The starting design was a 70-residue minibinder that laid two helices across a mostly helical face of the large ribosomal subunit protein eL30 from Pyrobaculum calidifontis.

Target sequence: MIDIGRELQVAINTGKVIIGLRETKKSLLTGAPKLVIIAANAPRWAREDIEYYAKLAGVPIFTFPGSSIELGAAAKRPHKIMALAVVDPGQSEILKLVEHA

Starting design: SEEASLYDDEESLRLDEEFSKMARRAVKEEVERLTRKFGLSPEQARQLFMRLYLQAYYAYDQMEAARLAQ

Here is the predicted structure of the unmutated complex.
Amino acid sequence: MIDIGRELQVAINTGKVIIGLRETKKSLLTGAPKLVIIAANAPRWAREDIEYYAKLAGVPIFTFPGSSIELGAAAKRPHKIMALAVVDPGQSEILKLVEHA
Amino acid sequence: SEEASLYDDEESLRLDEEFSKMARRAVKEEVERLTRKFGLSPEQARQLFMRLYLQAYYAYDQMEAARLAQ
Repeated sequence: MIDIGRELQVAINTGKVIIGLRETKKSLLTGAPKLVIIAANAPRWAREDIEYYAKLAGVPIFTFPGSSIELGAAAKRPHKIMALAVVDPGQSEILKLVEHA
Repeated sequence: SEEASLYDDEESLRLDEEFSKMARRAVKEEVERLTRKFGLSPEQARQLFMRLYLQAYYAYDQMEAARLAQ
């Protein structure tokens, strides 16, 4: 069982993670991400945008089992996070969420 | 990056939605025009779309940064 919050922290501390919906979409257009994590409460338009850009980039999506407030807390940020992108998992096992996408 | 500006708050999401819809449509139309003019393959069209859309985001970010610095 993967502790998503712990692995996210390891990825942030030892790898490279892009925070925020807008920045996540921009990073997808560069082709850098290996995984996108989106909050469960993402509005339909935001989820559809992420799905569109992730498909263009060939990048898997994982739905975090919590709200954008909870995802922000998991990342230890004082704000909501609707989506984030893992560019470099570092020493984390975060990519196991999507079975080697 | 303003200290009062929070990522993914409602205002930020609304602005991103409006920009994304407009930019995606405009870039798609331009890519379709260039595809017909130059006979681009589907893969070439996809790469052009991603590049032009990214350029639109960069321009938007620069205008936002300039507006907020005033």

On the binder's first helix, D16 and R24 formed salt bridges with target K25 and D49, while L13 and E17 rested against target W45. The second helix covered target L29, Y52, Y53 and L56 with nonpolar and aromatic side chains, and its D61 paired with target R22 and K26. The binder's N-terminal loop reached the target loop around H79 and M82.

All structures and effects on binding here were computed, not measured, and reflect how a structure prediction model judged the interface. Each design was made from and compared with the template, meaning the best design up to that point. Mutations always refer to the binder.

E17W/Y57Q/D61E rendered the binder less sticky toward the target in the prediction. On the second helix, Y57 had touched target R22, K26 and L29 and hydrogen-bonded to target K25, whereas glutamine reached only K26. Binder E61 kept the salt bridge to target K26 but lost the one to R22, and binder W17 still met target W45. The second-helix losses were the likely cost, though the mutations were not separated.

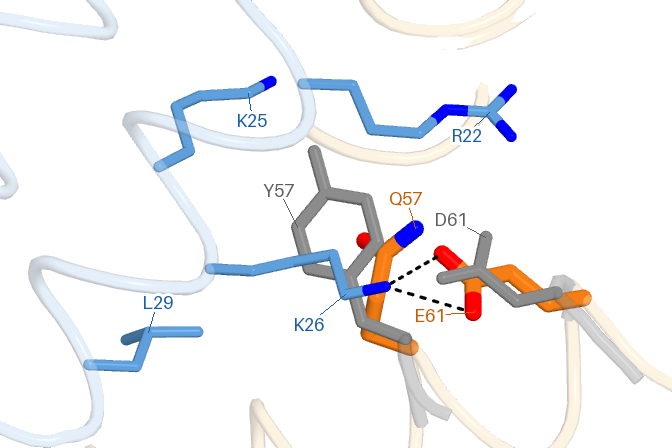
Y57Q and D61E near target R22, K25, K26 and L29, with old side chains gray, new ones orange and target residues blue. Only one of the repeated predictions is pictured each time, with dashes for its possible hydrogen bonds; the description keeps to bonds found in a majority of the models.

Applied to the template, D16Q/E17W/R24F strongly disfavored predicted binding. The binder could not be placed reliably, so its new contacts were unknown. The mutations removed the charges that had paired with target K25 and D49, which may have left the first helix unanchored.

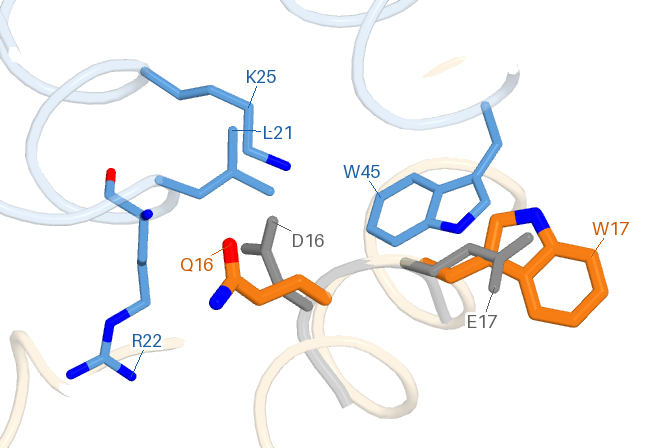
D16Q and E17W with target L21, R22, K25 and W45.

Against the target, the D16E/Y53G/Y57W form was computed to perform worse than the template. Binder E16 bridged to both R22 and K25 of the target. Glycine, however, gave up the packing and hydrogen bond with target Y53 and only grazed target L29, which binder W57 also failed to reach. Uncovering that patch plausibly outweighed the added salt bridge.

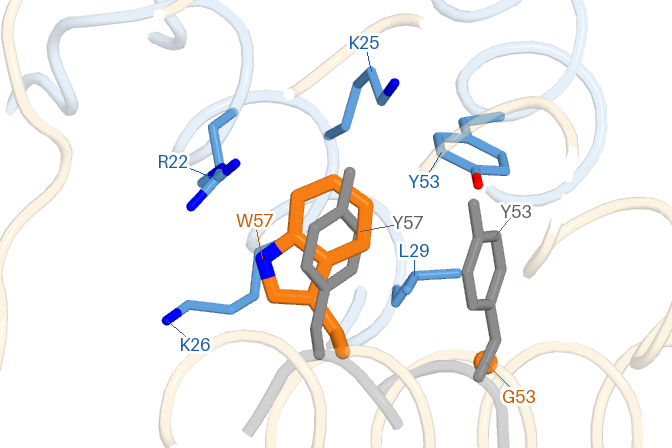
Y57W and Y53G beside target R22, K25, K26, L29 and Y53.

With D61A, modelled binding weakened. The aspartate, late in the second helix, had paired with target R22 and K26, and alanine made no lasting contact. An acid therefore appeared useful beside these two basic residues, even with the like charge of target E23 nearby.

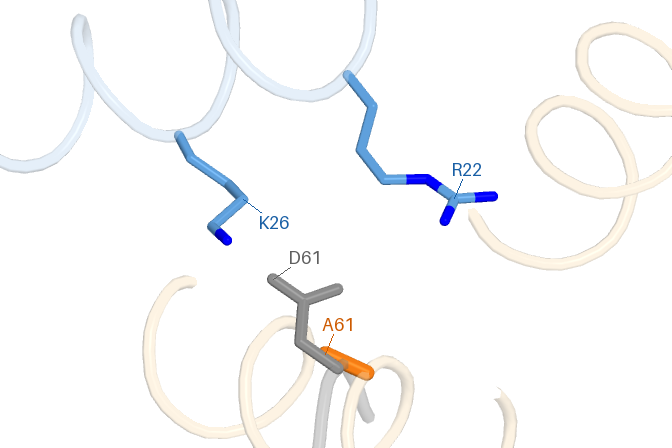
D61A with target R22 and K26.

For D8Y, the predicted consequence was much worse binding. In the binder's loop, aspartate had nestled against target G20, L21, I81 and M82, hydrogen-bonding to the backbone of L21 and M82. Tyrosine instead lay against target K80 and M82 and bonded to target S68. Binder D16 also lost its bridge to target K25, suggesting that the bulky ring disturbed more than its own site.

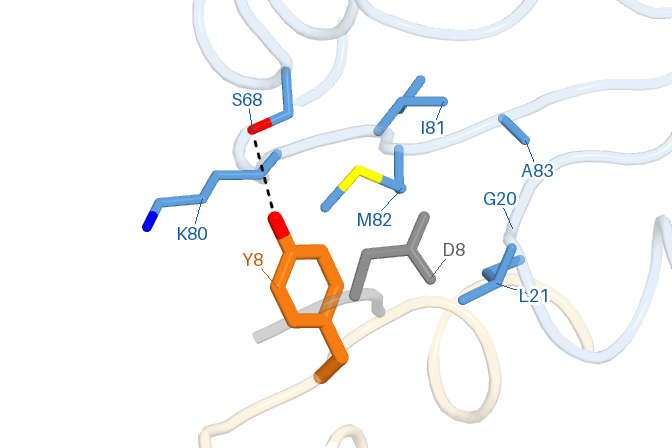
D8Y among target G20, L21, S68, K80, I81 and M82.

Compared with the template, the R14E/A26V/E64Q variant was expected to bind slightly more weakly. Binder positions 14 and 26 had no stable target contact before or after, and E64 had only brushed target R22. Binder S20 lost its hydrogen bond to target Y53, but the mutated residues' own contacts offered little explanation.

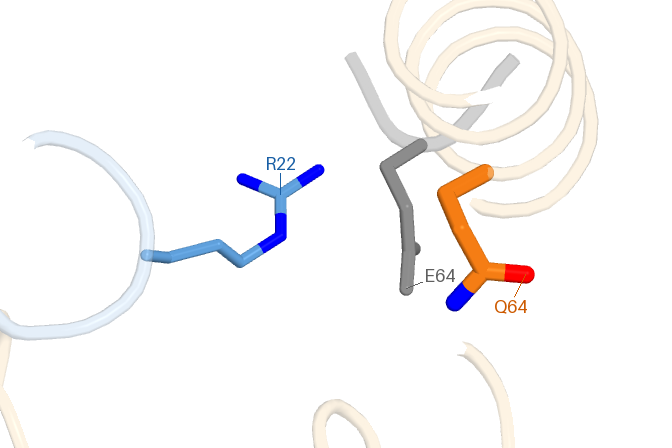
E64Q with target R22.

E17Y left the modelled binder about as sticky as before. Tyrosine lay against target W45 just as glutamate had, so an aromatic partner for the tryptophan brought no evident advantage at this first-helix position.

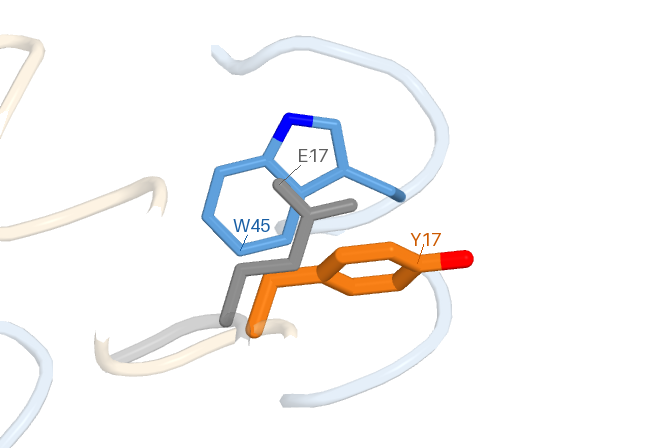
E17Y beside target W45.

Introduced on its own, D16E favored predicted binding. Aspartate had reached only target K25. Glutamate, one methylene longer, kept that salt bridge, added another to target R22 and leaned against target R22 and W45. The same charge with more reach seemed to suit this site, and the design became the template.

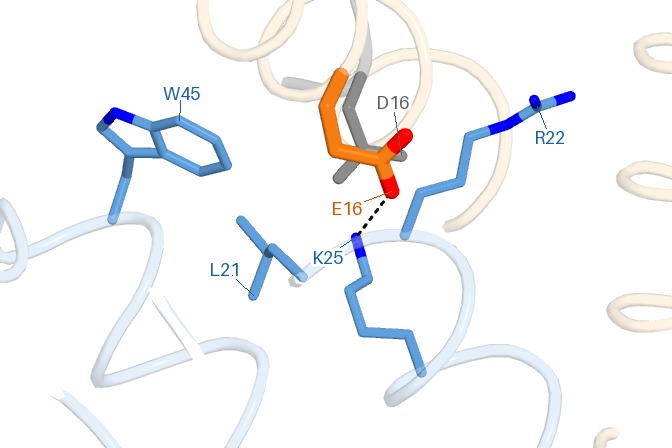
D16E with target L21, R22, K25 and W45.

The E16Y form performed far worse than this template in the prediction. Tyrosine still touched target R22 and K25 and hydrogen-bonded to the lysine, but both salt bridges were gone, as was the contact with target W45. A neutral ring was apparently a poor substitute for a carboxylate beside two positive charges.

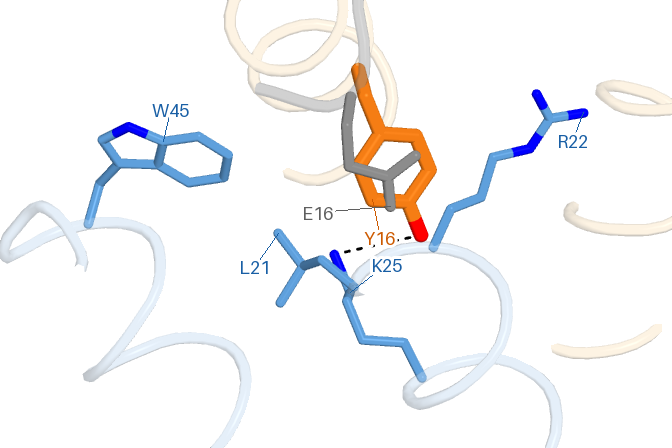
E16Y with target L21, R22, K25 and W45.

With D8E/Y53L/Y60F, computed binding improved. Binder E8 gave up the aspartate's backbone hydrogen bonds and only skimmed target K80 and I81. Binder L53 kept the packing against target L29 and Y53 without the tyrosine's hydrogen bond, and binder F60 stayed on target R22. Binder R24 and Y57 now also pressed against target Y53, perhaps because leucine left more room, though no single mutation could be credited. All three were carried forward.

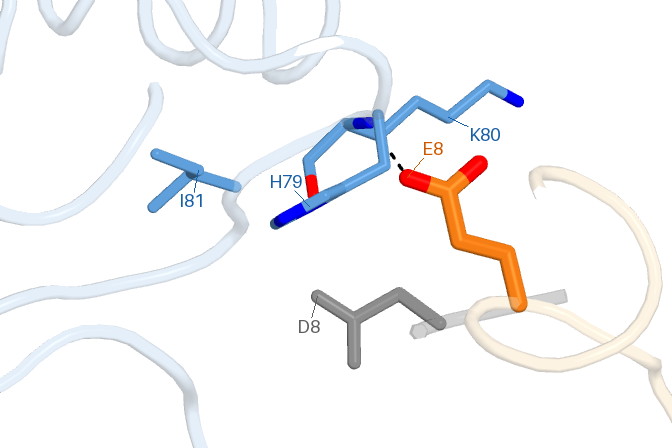
D8E near target H79, K80 and I81, with the old binder laid onto the new pose.

In the case of R46A/M50Y/Y58E, predicted binding worsened sharply. Alanine removed the arginine's packing and backbone hydrogen bond with target L56. Binder Y50 gained hydrogen bonds to the backbone of target L28, L29 and G31 but left target A57, and binder E58 traded ring packing for a salt bridge with target K26. The new polar contacts seemingly did not make up for the disturbed packing along the second helix.

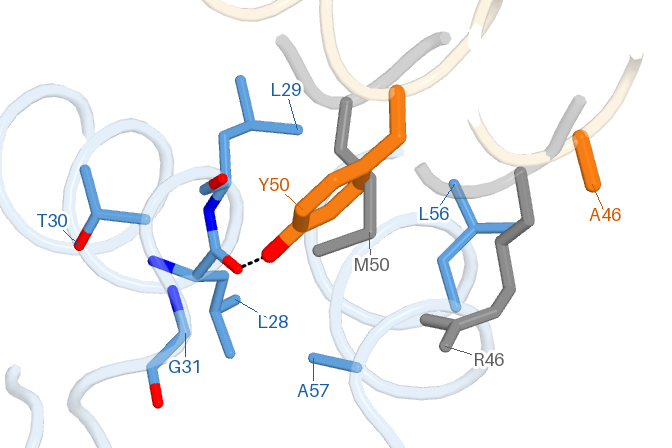
M50Y and R46A with target L28, L29, T30, G31, L56 and A57.

Set against the template, the E16Y/F49Y/L53W variant was predicted to bind far more weakly. No dependable arrangement of the complex emerged. E16Y had already been very costly alone and may have been sufficient here, so little could be learned about the larger rings at binder positions 49 and 53, which had faced target Y52, L56, L29 and Y53.

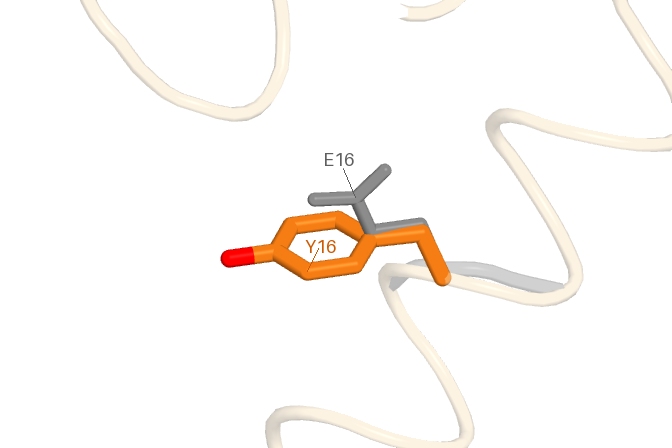
E16Y, with the old binder laid onto the new pose.

R46K/L53G/Y57W made the binder neither clearly more nor less sticky in the model. Lysine stayed against target L56 without the backbone hydrogen bond, and glycine hardly reached target L29. Tryptophan retained contact with target R22, K25 and K26 and a hydrogen bond to target Y53. The same glycine and tryptophan had been part of an earlier design that fared worse, and the contacts did not clearly explain the tolerance here. The template was kept.

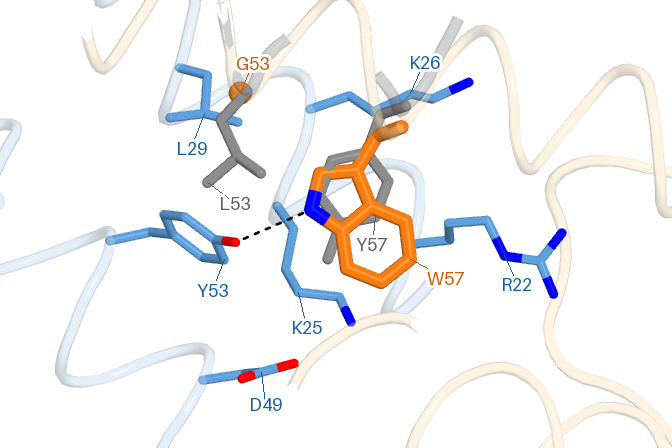
Y57W and L53G with target R22, K25, K26, L29, D49 and Y53.

Applied to the template, E11L/R36K/F49E slightly favored computed binding. Binder positions 11 and 36 made no consistent target contact in either form. Binder E49 preserved the phenylalanine's packing against target Y52 and L56 and added a hydrogen bond to that tyrosine, a plausible but unisolated source of the gain. This design became the template.

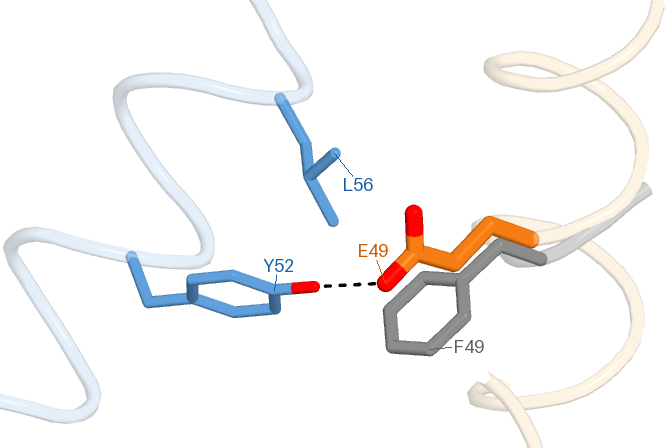
F49E beside target Y52 and L56.

The S5E/Y57W/A66L form was predicted to perform on a par with the template. Binder positions 5 and 66 stayed off the interface. Tryptophan again covered target R22, K25 and K26 and bonded to target Y53, while losing contact with target L29. Either large aromatic appeared able to lie along those long basic side chains.

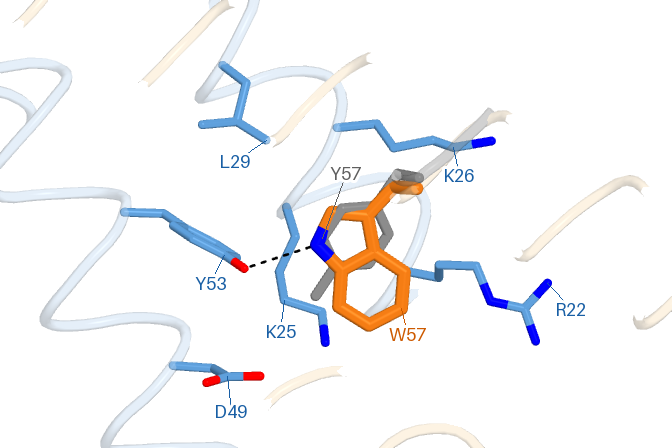
Y57W with target R22, K25, K26, L29, D49 and Y53.

With E17V, expected binding held steady. Valine kept the contact with target W45 and added one with target D49, while neighboring binder E16 lost its bridge to target R22 and its contact with W45. The gains and losses may have cancelled.

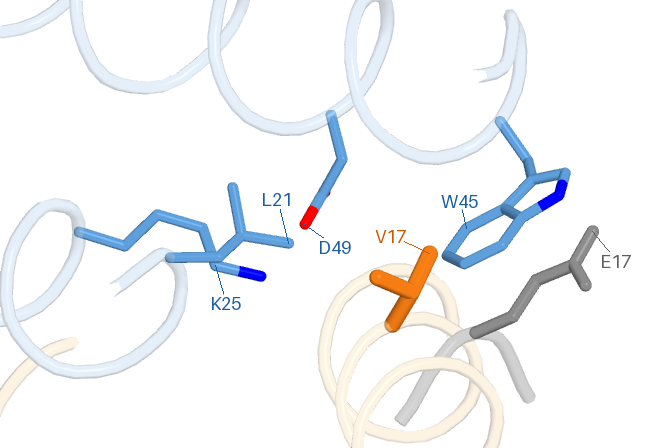
E17V among target L21, K25, W45 and D49.

As for E3K, modelled binding stayed about the same. Neither side chain held a target contact from this position in the N-terminal loop, which probably explained why reversing the charge mattered so little.

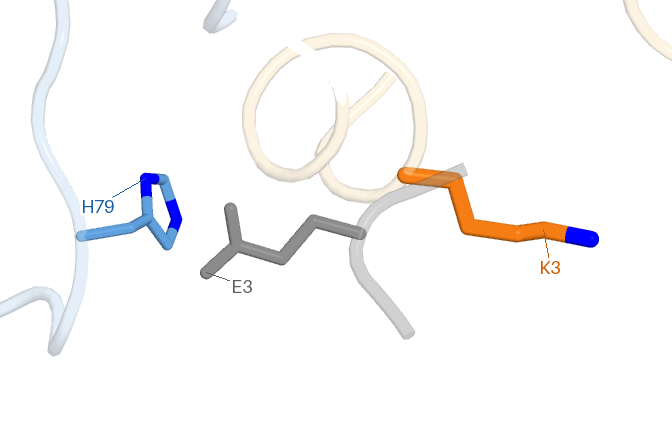
E3K with target H79.

Relative to the template, the L54Y variant was computed to bind more weakly. Tyrosine touched the same target residues as leucine: K26, L29 and T30. Nearby, however, binder Y57 lost its contact with target L29 and its hydrogen bond to target Y53, and binder Y58 came away from target K26. The larger ring probably crowded its neighbors.

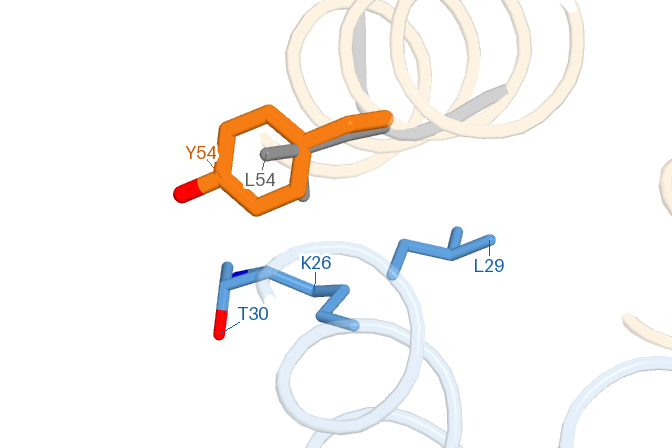
L54Y beside target K26, L29 and T30.

The best design overall carried D8E/E11L/D16E/R36K/F49E/Y53L/Y60F. It had a confidently modelled interface and was predicted to bind far better than the starting design.

Final design: SEEASLYEDELSLRLEEEFSKMARRAVKEEVERLTKKFGLSPEQARQLEMRLLLQAYYAFDQMEAARLAQ

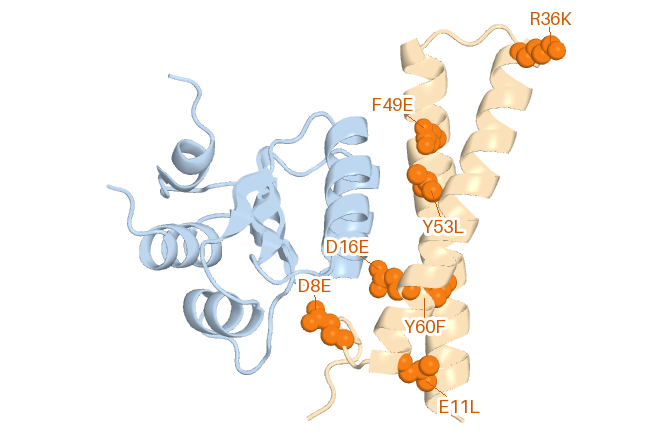
The whole final complex, with the target pale blue, the binder pale orange and side chains that differ from the start as orange spheres.

Taken together, the predictions favored acids facing the target's basic cluster of R22, K25 and K26. Glutamate at binder position 16 was the only improvement traced to a single mutation, and aspartate at 61 did better than alanine. Binder position 57 suited a large aromatic, with tyrosine and tryptophan comparable in the later templates, and binder Y58 and F60 lay against the same cluster.

Around target L29, Y53 and L56, the favored design used moderately sized nonpolar side chains at binder M50, L53 and L54, although glycine at 53 was tolerated in one combination. Polar contacts bordered this patch: binder S20 and R24 with target D49, binder E49 with target Y52, and binder R46 with the backbone of target L56. None of these was tested alone. Binder position 17 accepted glutamate, tyrosine or valine against target W45, and binder position 3 accepted either charge.

The predictions argued against removing the negative charge at binder positions 16 or 61, and against tyrosine at 8 or 54. A new hydrogen bond or a larger ring tended to count for little when it displaced the contacts around it.